# Substitutions in a nanobody against C. elegans profilin-1

Profilin-1 (pfn-1) of Caenorhabditis elegans is a small actin-binding protein. The site considered here combines strands, their connecting loops and neighbouring helices.

Target sequence: MSGWNAYIDTMTAAAPSIKRCAIVGAADGSVWARTEADNVFKASEEELKTFVALFNDVTQVPAKGADIEGVHYVVPRTEESLIFGKKENTGFFAVKTKSAVLIAVYEGPNEVAAQVRKAVESMQTYLNNAGY

Starting nanobody (VHH): EVQLVESGGGLVQPGGSLTLSCAASGFTFDDYALAWYRQAPGKKRELVAGISSGGDTVYMDSVKGRFTISRDNAKNSVYLQMNSLRAEDTAVYYCAAPKPPPSDYGFDYWGQGTLVTVSS

This is the structural model for those sequences.
């Protein structure tokens, strides 16, 4: 998975407010790449399996919220390939590609959230165009 | 058209309680998450509490255990029960809802706000 770490670096460089992020398999939540060391993305295999399955019917997610890294987020709304969660001054954006789910956890105000979404969606577009 | 109307703000002493209410119209209330935000003078708006369409809740850490968000889908209303109020809770409180088409921030519709002042 040597090439997948470069996509982690690209997203975190594009939006420095991203504190942790991961690229996981859309089918099973297997980790293809994640932030490591001081900013380890910590989610269990079982949590990630449950999380990626939310994309099977995004319309149900606002009713229940979503959990990642043991943190519960309210999901105000969804789009076909995007789940967005909020808790306090933190949040996440998750987008689905053909084969993967990109997850970015961030801190900061609404202006920061817009930058995070752009970074994740740009990578979503790139990976989809590359067949992933 | 979407409307969110807050009420229940006022002046209260530290340790006191207030209930904020928000009446919503112009959208299918039952299908949407709702939130309360607040903005103190010179500060950015922050999410205080959120409630999903199914009733699941989230709170900022500093209000957990003191504030309770609830919804009454029959009345198209969302509430914030605020107990054990502190001076730091002084702010304008806003009821918020998502809108279609989406913005990147999620809660795009806002009421005019209701002022809560916690002062001795």
């Amino acid at each position: 998975m040597s090439g997948w770490n470069a996509y982690i670096d690209t997203m975190t460089a594009a939006a420095p407010s991203i504190k942790r992020c991961a690229i996981v398999g859309a089918a099973d939540g297997s980790v293809w790449a994640r932030t490591e060391a001081d900013n380890v993305f910590k989610a269990s295999e079982e949590e990630l399996k449950t999380f990626v399955a939310l994309f099977n019917d995004v319309t149900q997610v606002p009713a229940k919220g979503a959990d990642i890294e043991g943190v519960h987020y309210v999901v105000p709304r969804t789009e076909e390939s995007l789940i967005f969660g909020k808790k306090e001054n933190t949040g996440f954006f998750a987008v689905k590609t053909k084969s993967a789910v990109l997850i970015a956890v961030y801190e900061g105000p609404n202006e920061v959230a817009a930058q995070v979404r752009k970074a994740v969606e740009s990578m979503q577009t790139y990976l989809n165009n590359a067949g992933y | 058209e979407v409307q969110l109307v807050e009420s229940g703000g006022g002046l209260v002493q530290p340790g006191g309680s207030l209930t904020l209410s928000c009446a919503a119209s112009g959208f299918t209330f039952d299908d949407y998450a709702l939130a309360w935000y607040r903005q103190a003078p010179g500060k950015k708006r922050e999410l205080v509490a959120g409630i999903s369409s199914g009733g699941d809740t989230v709170y900022m850490d500093s209000v957990k255990g003191r504030f309770t968000i609830s919804r009454d889908n029959a009345k198209n209303s969302v509430y914030l029960q605020m107990n054990s109020l502190r001076a730091e809770d002084t702010a304008v409180y806003y009821c918020a809802a998502p809108k279609p088409p989406p913005s990147d921030y999620g809660f795009d519709y806002w009421g005019q706000g209701t002022l809560v002042t916690v002062s001795s």

The structures and binding outcomes are all predictions, with no experimental measurement behind them. Numbering is sequential along each chain, not by an antibody scheme. Each candidate is built on and compared with the template, the best design so far. Initially this is the starting nanobody, which has no reliable placement on the target.

## P102T, S103E and D104G

With P102T, S103E and D104G in the binder's CDR3, predicted binding is unchanged and remains poor. Removing proline and introducing glycine should loosen the loop, while its negative charge shifts by one position. Neither design docks convincingly, so there are no trustworthy contacts to compare. The template stays.

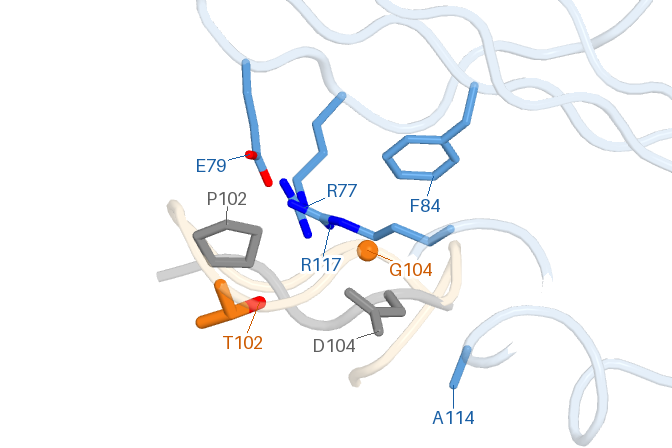
D104G and P102T are shown with old side chains in gray, new ones in orange, and target R77, E79, F84, A114 and R117 in blue. Throughout, dashed lines are the polar contacts of just the one model drawn; the description keeps to bonds found in a majority of the models.

## A33P, S103E and D104G

Combining A33P with S103E and D104G gives a candidate predicted to bind just as poorly as the template. Proline restricts the CDR1 backbone and removes an amide hydrogen, but no credible binding mode emerges, and the candidate is dropped.

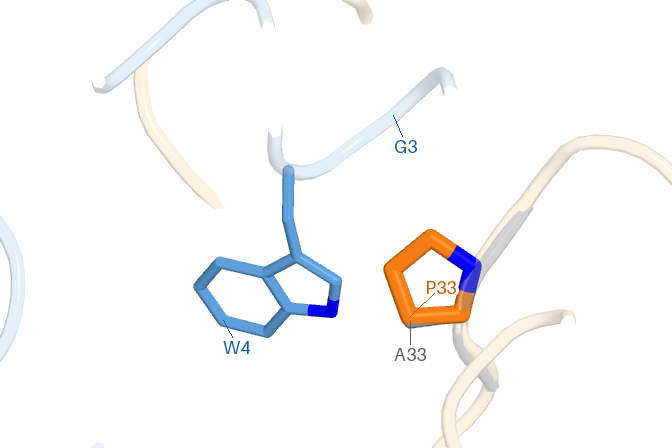
A33P is shown near target G3 and W4, with the old binder laid onto the new pose.

## T57I, S103E and D104G

T57I, S103E and D104G together leave predicted binding equally poor. Isoleucine keeps threonine's branched shape in CDR2 while giving up its hydroxyl. The binder's placement remains uncertain, and nothing is carried forward.

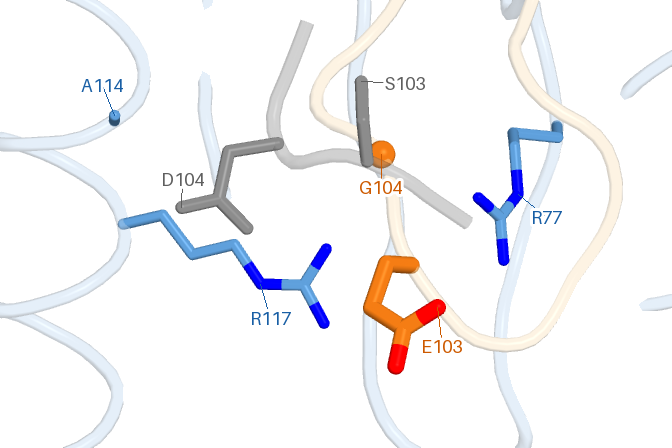
D104G and S103E appear with target R77, A114 and R117.

## A97T, S103E and D104G

The candidate carrying A97T, S103E and D104G is predicted to bind no better than the template. Threonine adds bulk and a hydroxyl at the base of CDR3, again without a dependable interface to interpret. The starting design remains the template.

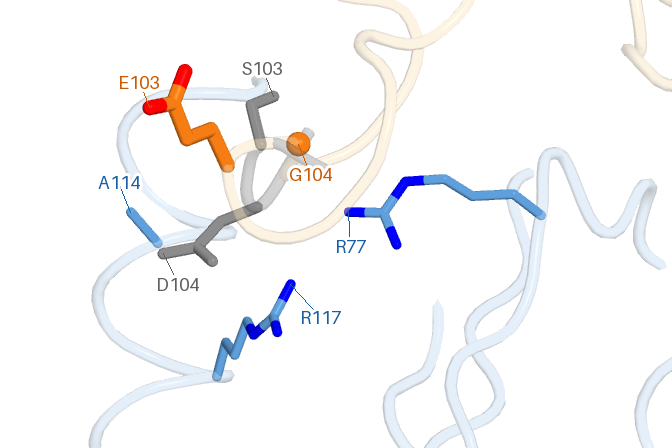
This candidate's D104G and S103E are drawn beside target R77, A114 and R117.

## S52G and D104G

Pairing S52G with D104G is expected to enhance affinity greatly. Where the template has no settled orientation, binder G52 in CDR2 now lies lightly against target P62, A63 and V74, and the backbone of binder G104 hydrogen-bonds to target R117.

Glycine may let CDR2 sit closer to this small nonpolar patch, or adopt a backbone shape less accessible to serine. D104G has not rescued the earlier combinations, which points toward position 52, although neither substitution is tested alone. This candidate becomes the template.

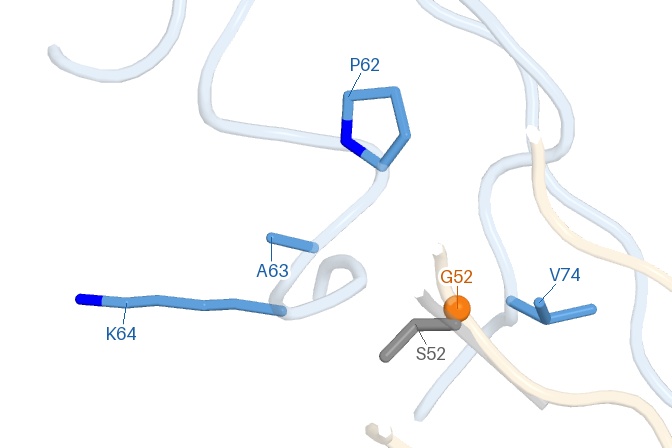
S52G is shown with target P62, A63, K64 and V74.

## D30R, G52S and S103E

Predicted binding is much weaker with D30R, G52S and S103E. Binder position 30 has no persistent target contact before or after, and position 103 keeps its backbone hydrogen bond to target R77. Binder S52 replaces glycine's light contacts with a hydrogen bond to the backbone of target A63, while binder D56 loses its packing against target H72.

Serine may displace CDR2 enough to outweigh its new bond, though the other substitutions could contribute. The template is retained.

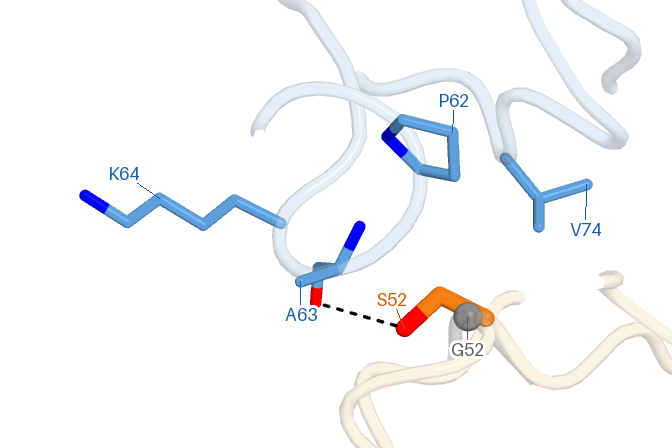
G52S appears beside target P62, A63, K64 and V74.

## G52S, P102D and S103E

With G52S, P102D and S103E, the nanobody is predicted to bind far worse and is set aside. In the template, G52 grazes the nonpolar patch, and the backbones of P102 and S103 bond to target R117 and R77, respectively. The candidate has no reliable docking at all. Serine at 52 is again a suspect, but losing proline's rigidity could also unsettle CDR3.

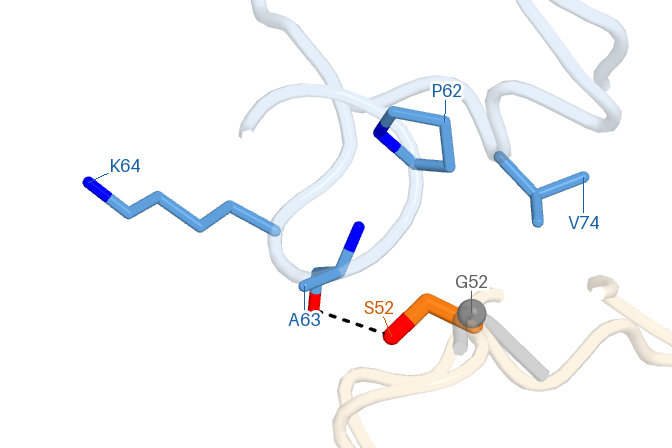
This candidate's G52S is drawn with target P62, A63, K64 and V74.

## P100E, S103E and Y109S

P100E, S103E and Y109S leave predicted binding essentially unchanged. Binder position 100 still only brushes target R77, position 103 still bonds to that arginine through its backbone, and position 109 has no lasting target contact either way.

Glutamate near arginine might suggest a salt bridge, but none appears. A backbone bond can survive a side-chain swap, which may explain the tolerance at 103. The template stays.

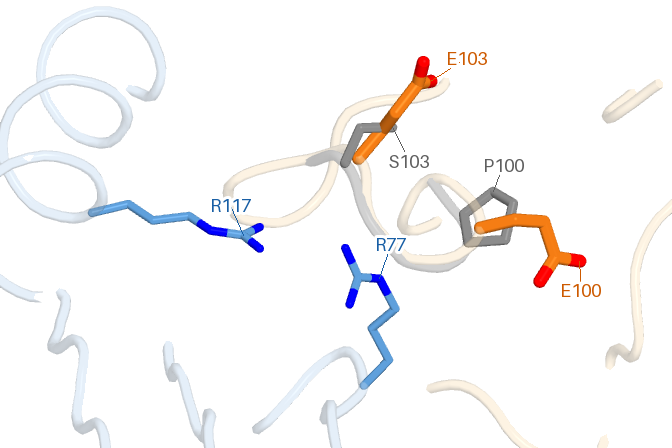
S103E and P100E are shown with target R77 and R117.

## L34M

On its own, L34M is expected to reduce affinity sharply. Neither leucine nor methionine at this CDR1 position steadily contacts the target, so the effect seems indirect. The backbones of binder Y59 and K99 lose their hydrogen bonds to target K87 and R77, respectively. Binder K64 approaches the like-charged target K87, while binder F107 gains a backbone bond to target N110.

Position 34 usually faces the nanobody core, so repacking may shift the loops in this particular background. The candidate is not kept.

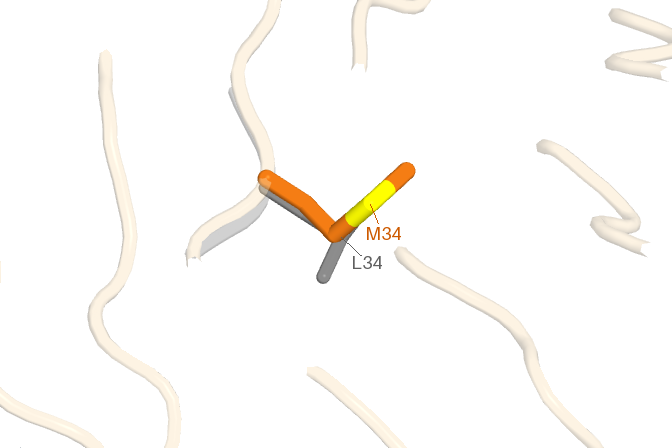
L34M is shown with no target residue close enough to draw.

## S53T and S103E

The S53T and S103E candidate is predicted to bind about as well as the template. Like serine, binder T53 rests against target P62, shares a main-chain hydrogen bond with it and bonds to the backbone of target A63. Its hydroxyl also reaches the P62 backbone, without evident benefit. Binder E103 preserves the backbone bond to target R77. Either small hydroxyl residue seems to suit position 53, and the template stands.

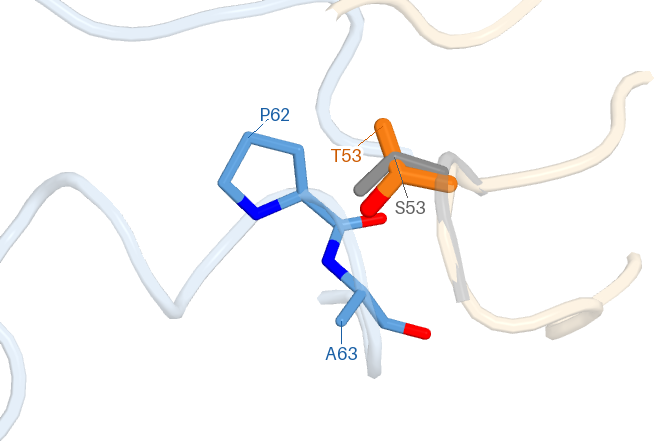
S53T appears with target P62 and A63.

## D31T, I51V and S103E

Predicted binding is stronger with D31T, I51V and S103E. Binder positions 31 and 51 keep their marginal contacts with target P62 and V74, respectively, and the backbone at 103 still bonds to target R77.

These contacts do not explain the gain. Removing a charge near the target's proline or trimming the side chain at 51 might help, but neither is isolated. All three substitutions enter the template.

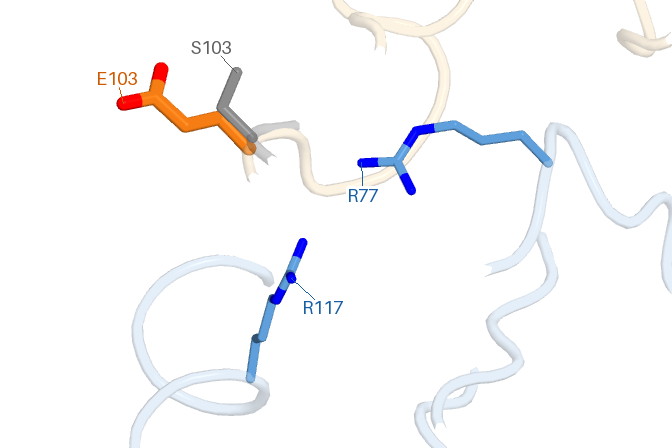
S103E is drawn beside target R77 and R117.

## L34M, Y59F and P100E

Adding L34M, Y59F and P100E is expected to enhance affinity slightly. Binder position 34 still lacks a stable target contact. F59 sheds tyrosine's hydroxyl but keeps the backbone bond to target K87, and E100 skims target R77 as proline does.

The contacts offer no clear cause. Methionine at 34, costly alone in the earlier template, is accommodated here, suggesting that its effect depends on the surrounding sequence. This candidate becomes the template.

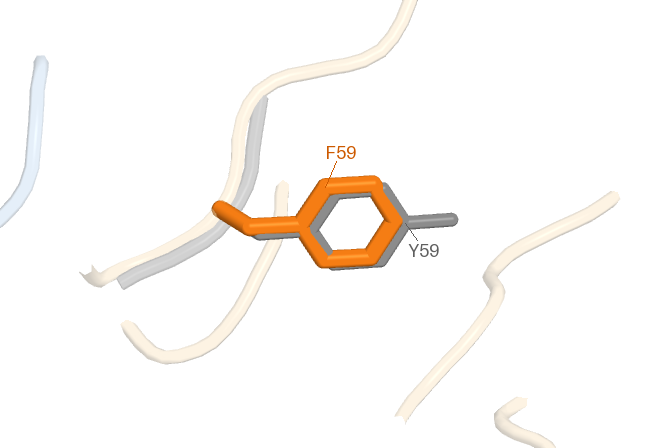
Y59F is shown without any target residue near enough to draw.

## S53P, G55D and F59Y

With S53P, G55D and F59Y, the candidate is predicted to bind slightly more weakly. Binder P53 lies against target P62 and A63 but loses serine's hydrogen bonds to them, having neither a hydroxyl nor an amide hydrogen. Binder position 55 stays in glancing contact with target A63, and position 59 keeps its backbone bond to target K87. The lost bonds are a plausible cost, though not separable from the other changes. The template is kept.

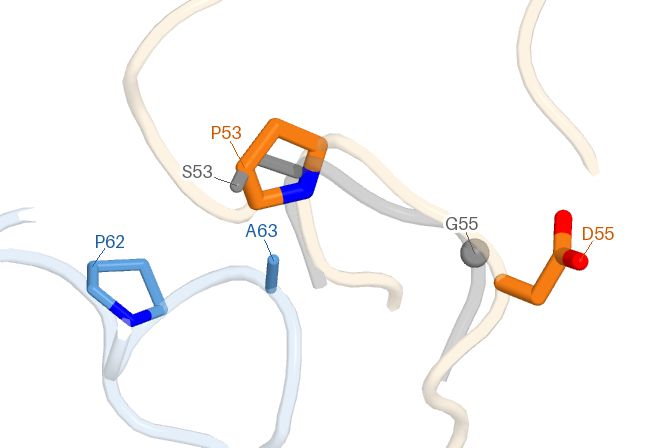
S53P and G55D appear with target P62 and A63.

## D30N, G55D and F59Y

Predicted binding is slightly reduced by D30N, G55D and F59Y. Binder position 30 remains without a consistent partner, D55 grazes target A63 as glycine does, and Y59 retains the backbone bond to target K87.

The contacts leave the decline unexplained. G55D and F59Y are shared with the preceding candidate, so either might contribute to both results, weakening the case against P53. The template stays.

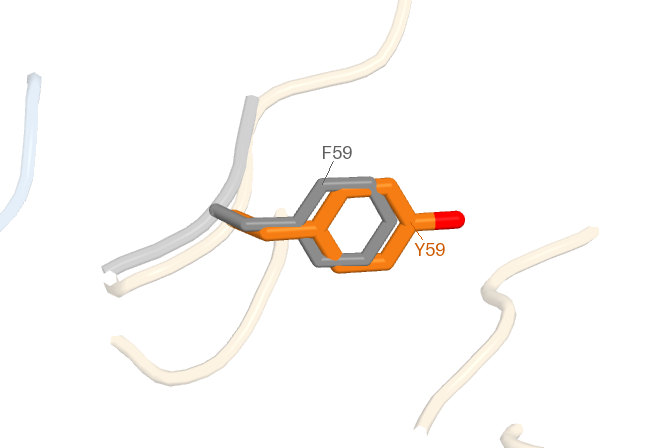
F59Y is shown with no target residue within drawing distance.

## The resulting design

The best design is the L34M, Y59F and P100E candidate, which also inherits D31T, I51V, S52G, S103E and D104G. It is predicted to bind far better than the starting nanobody, with a confidently modelled interface.

Final sequence: EVQLVESGGGLVQPGGSLTLSCAASGFTFDTYAMAWYRQAPGKKRELVAGVGSGGDTVFMDSVKGRFTISRDNAKNSVYLQMNSLRAEDTAVYYCAAPKEPPEGYGFDYWGQGTLVTVSS

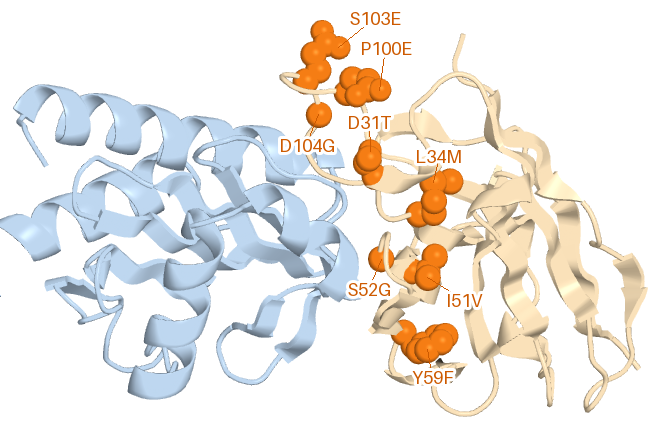
The whole complex shows the target in pale blue and the binder in pale orange, with side chains that differ from the start as orange spheres.

## What this target wants from a binder

The predictions favor a CDR2 that fits closely against target P62, A63 and V74, with glycine at binder position 52 and serine or threonine at 53. Nearby, binder D56 hydrogen-bonds to target H72, and nonpolar V58 covers target H72, Y73 and V74. The framework contributes too: binder L47 rests against target K86 to E88, and D61 forms a salt bridge with target K87, albeit close to the like-charged E88.

Target R77 and R117 are met by the CDR3 backbone, at binder K99 and E103 for the former and P102 and G104 for the latter. Rings supply much of the packing: binder Y32, P98 and P101 against target R77, Y105 against target A113, A114 and R117, and F107 against target V74, P76 and K86. Binder A33 bonds main chain to main chain with target P76, and D108 bonds to target N110. Most of these positions are not varied in a docked design, so their side-chain preferences are inferred from the model.

The predictions favor keeping G52, P102 and G104, and they tolerate glutamate at 100 and 103 without showing a salt bridge. They argue against combinations that restore serine at 52 and, more mildly, those pairing D55 with Y59. Position 34 calls for caution, since a residue with no steady target contact can still change predicted binding considerably.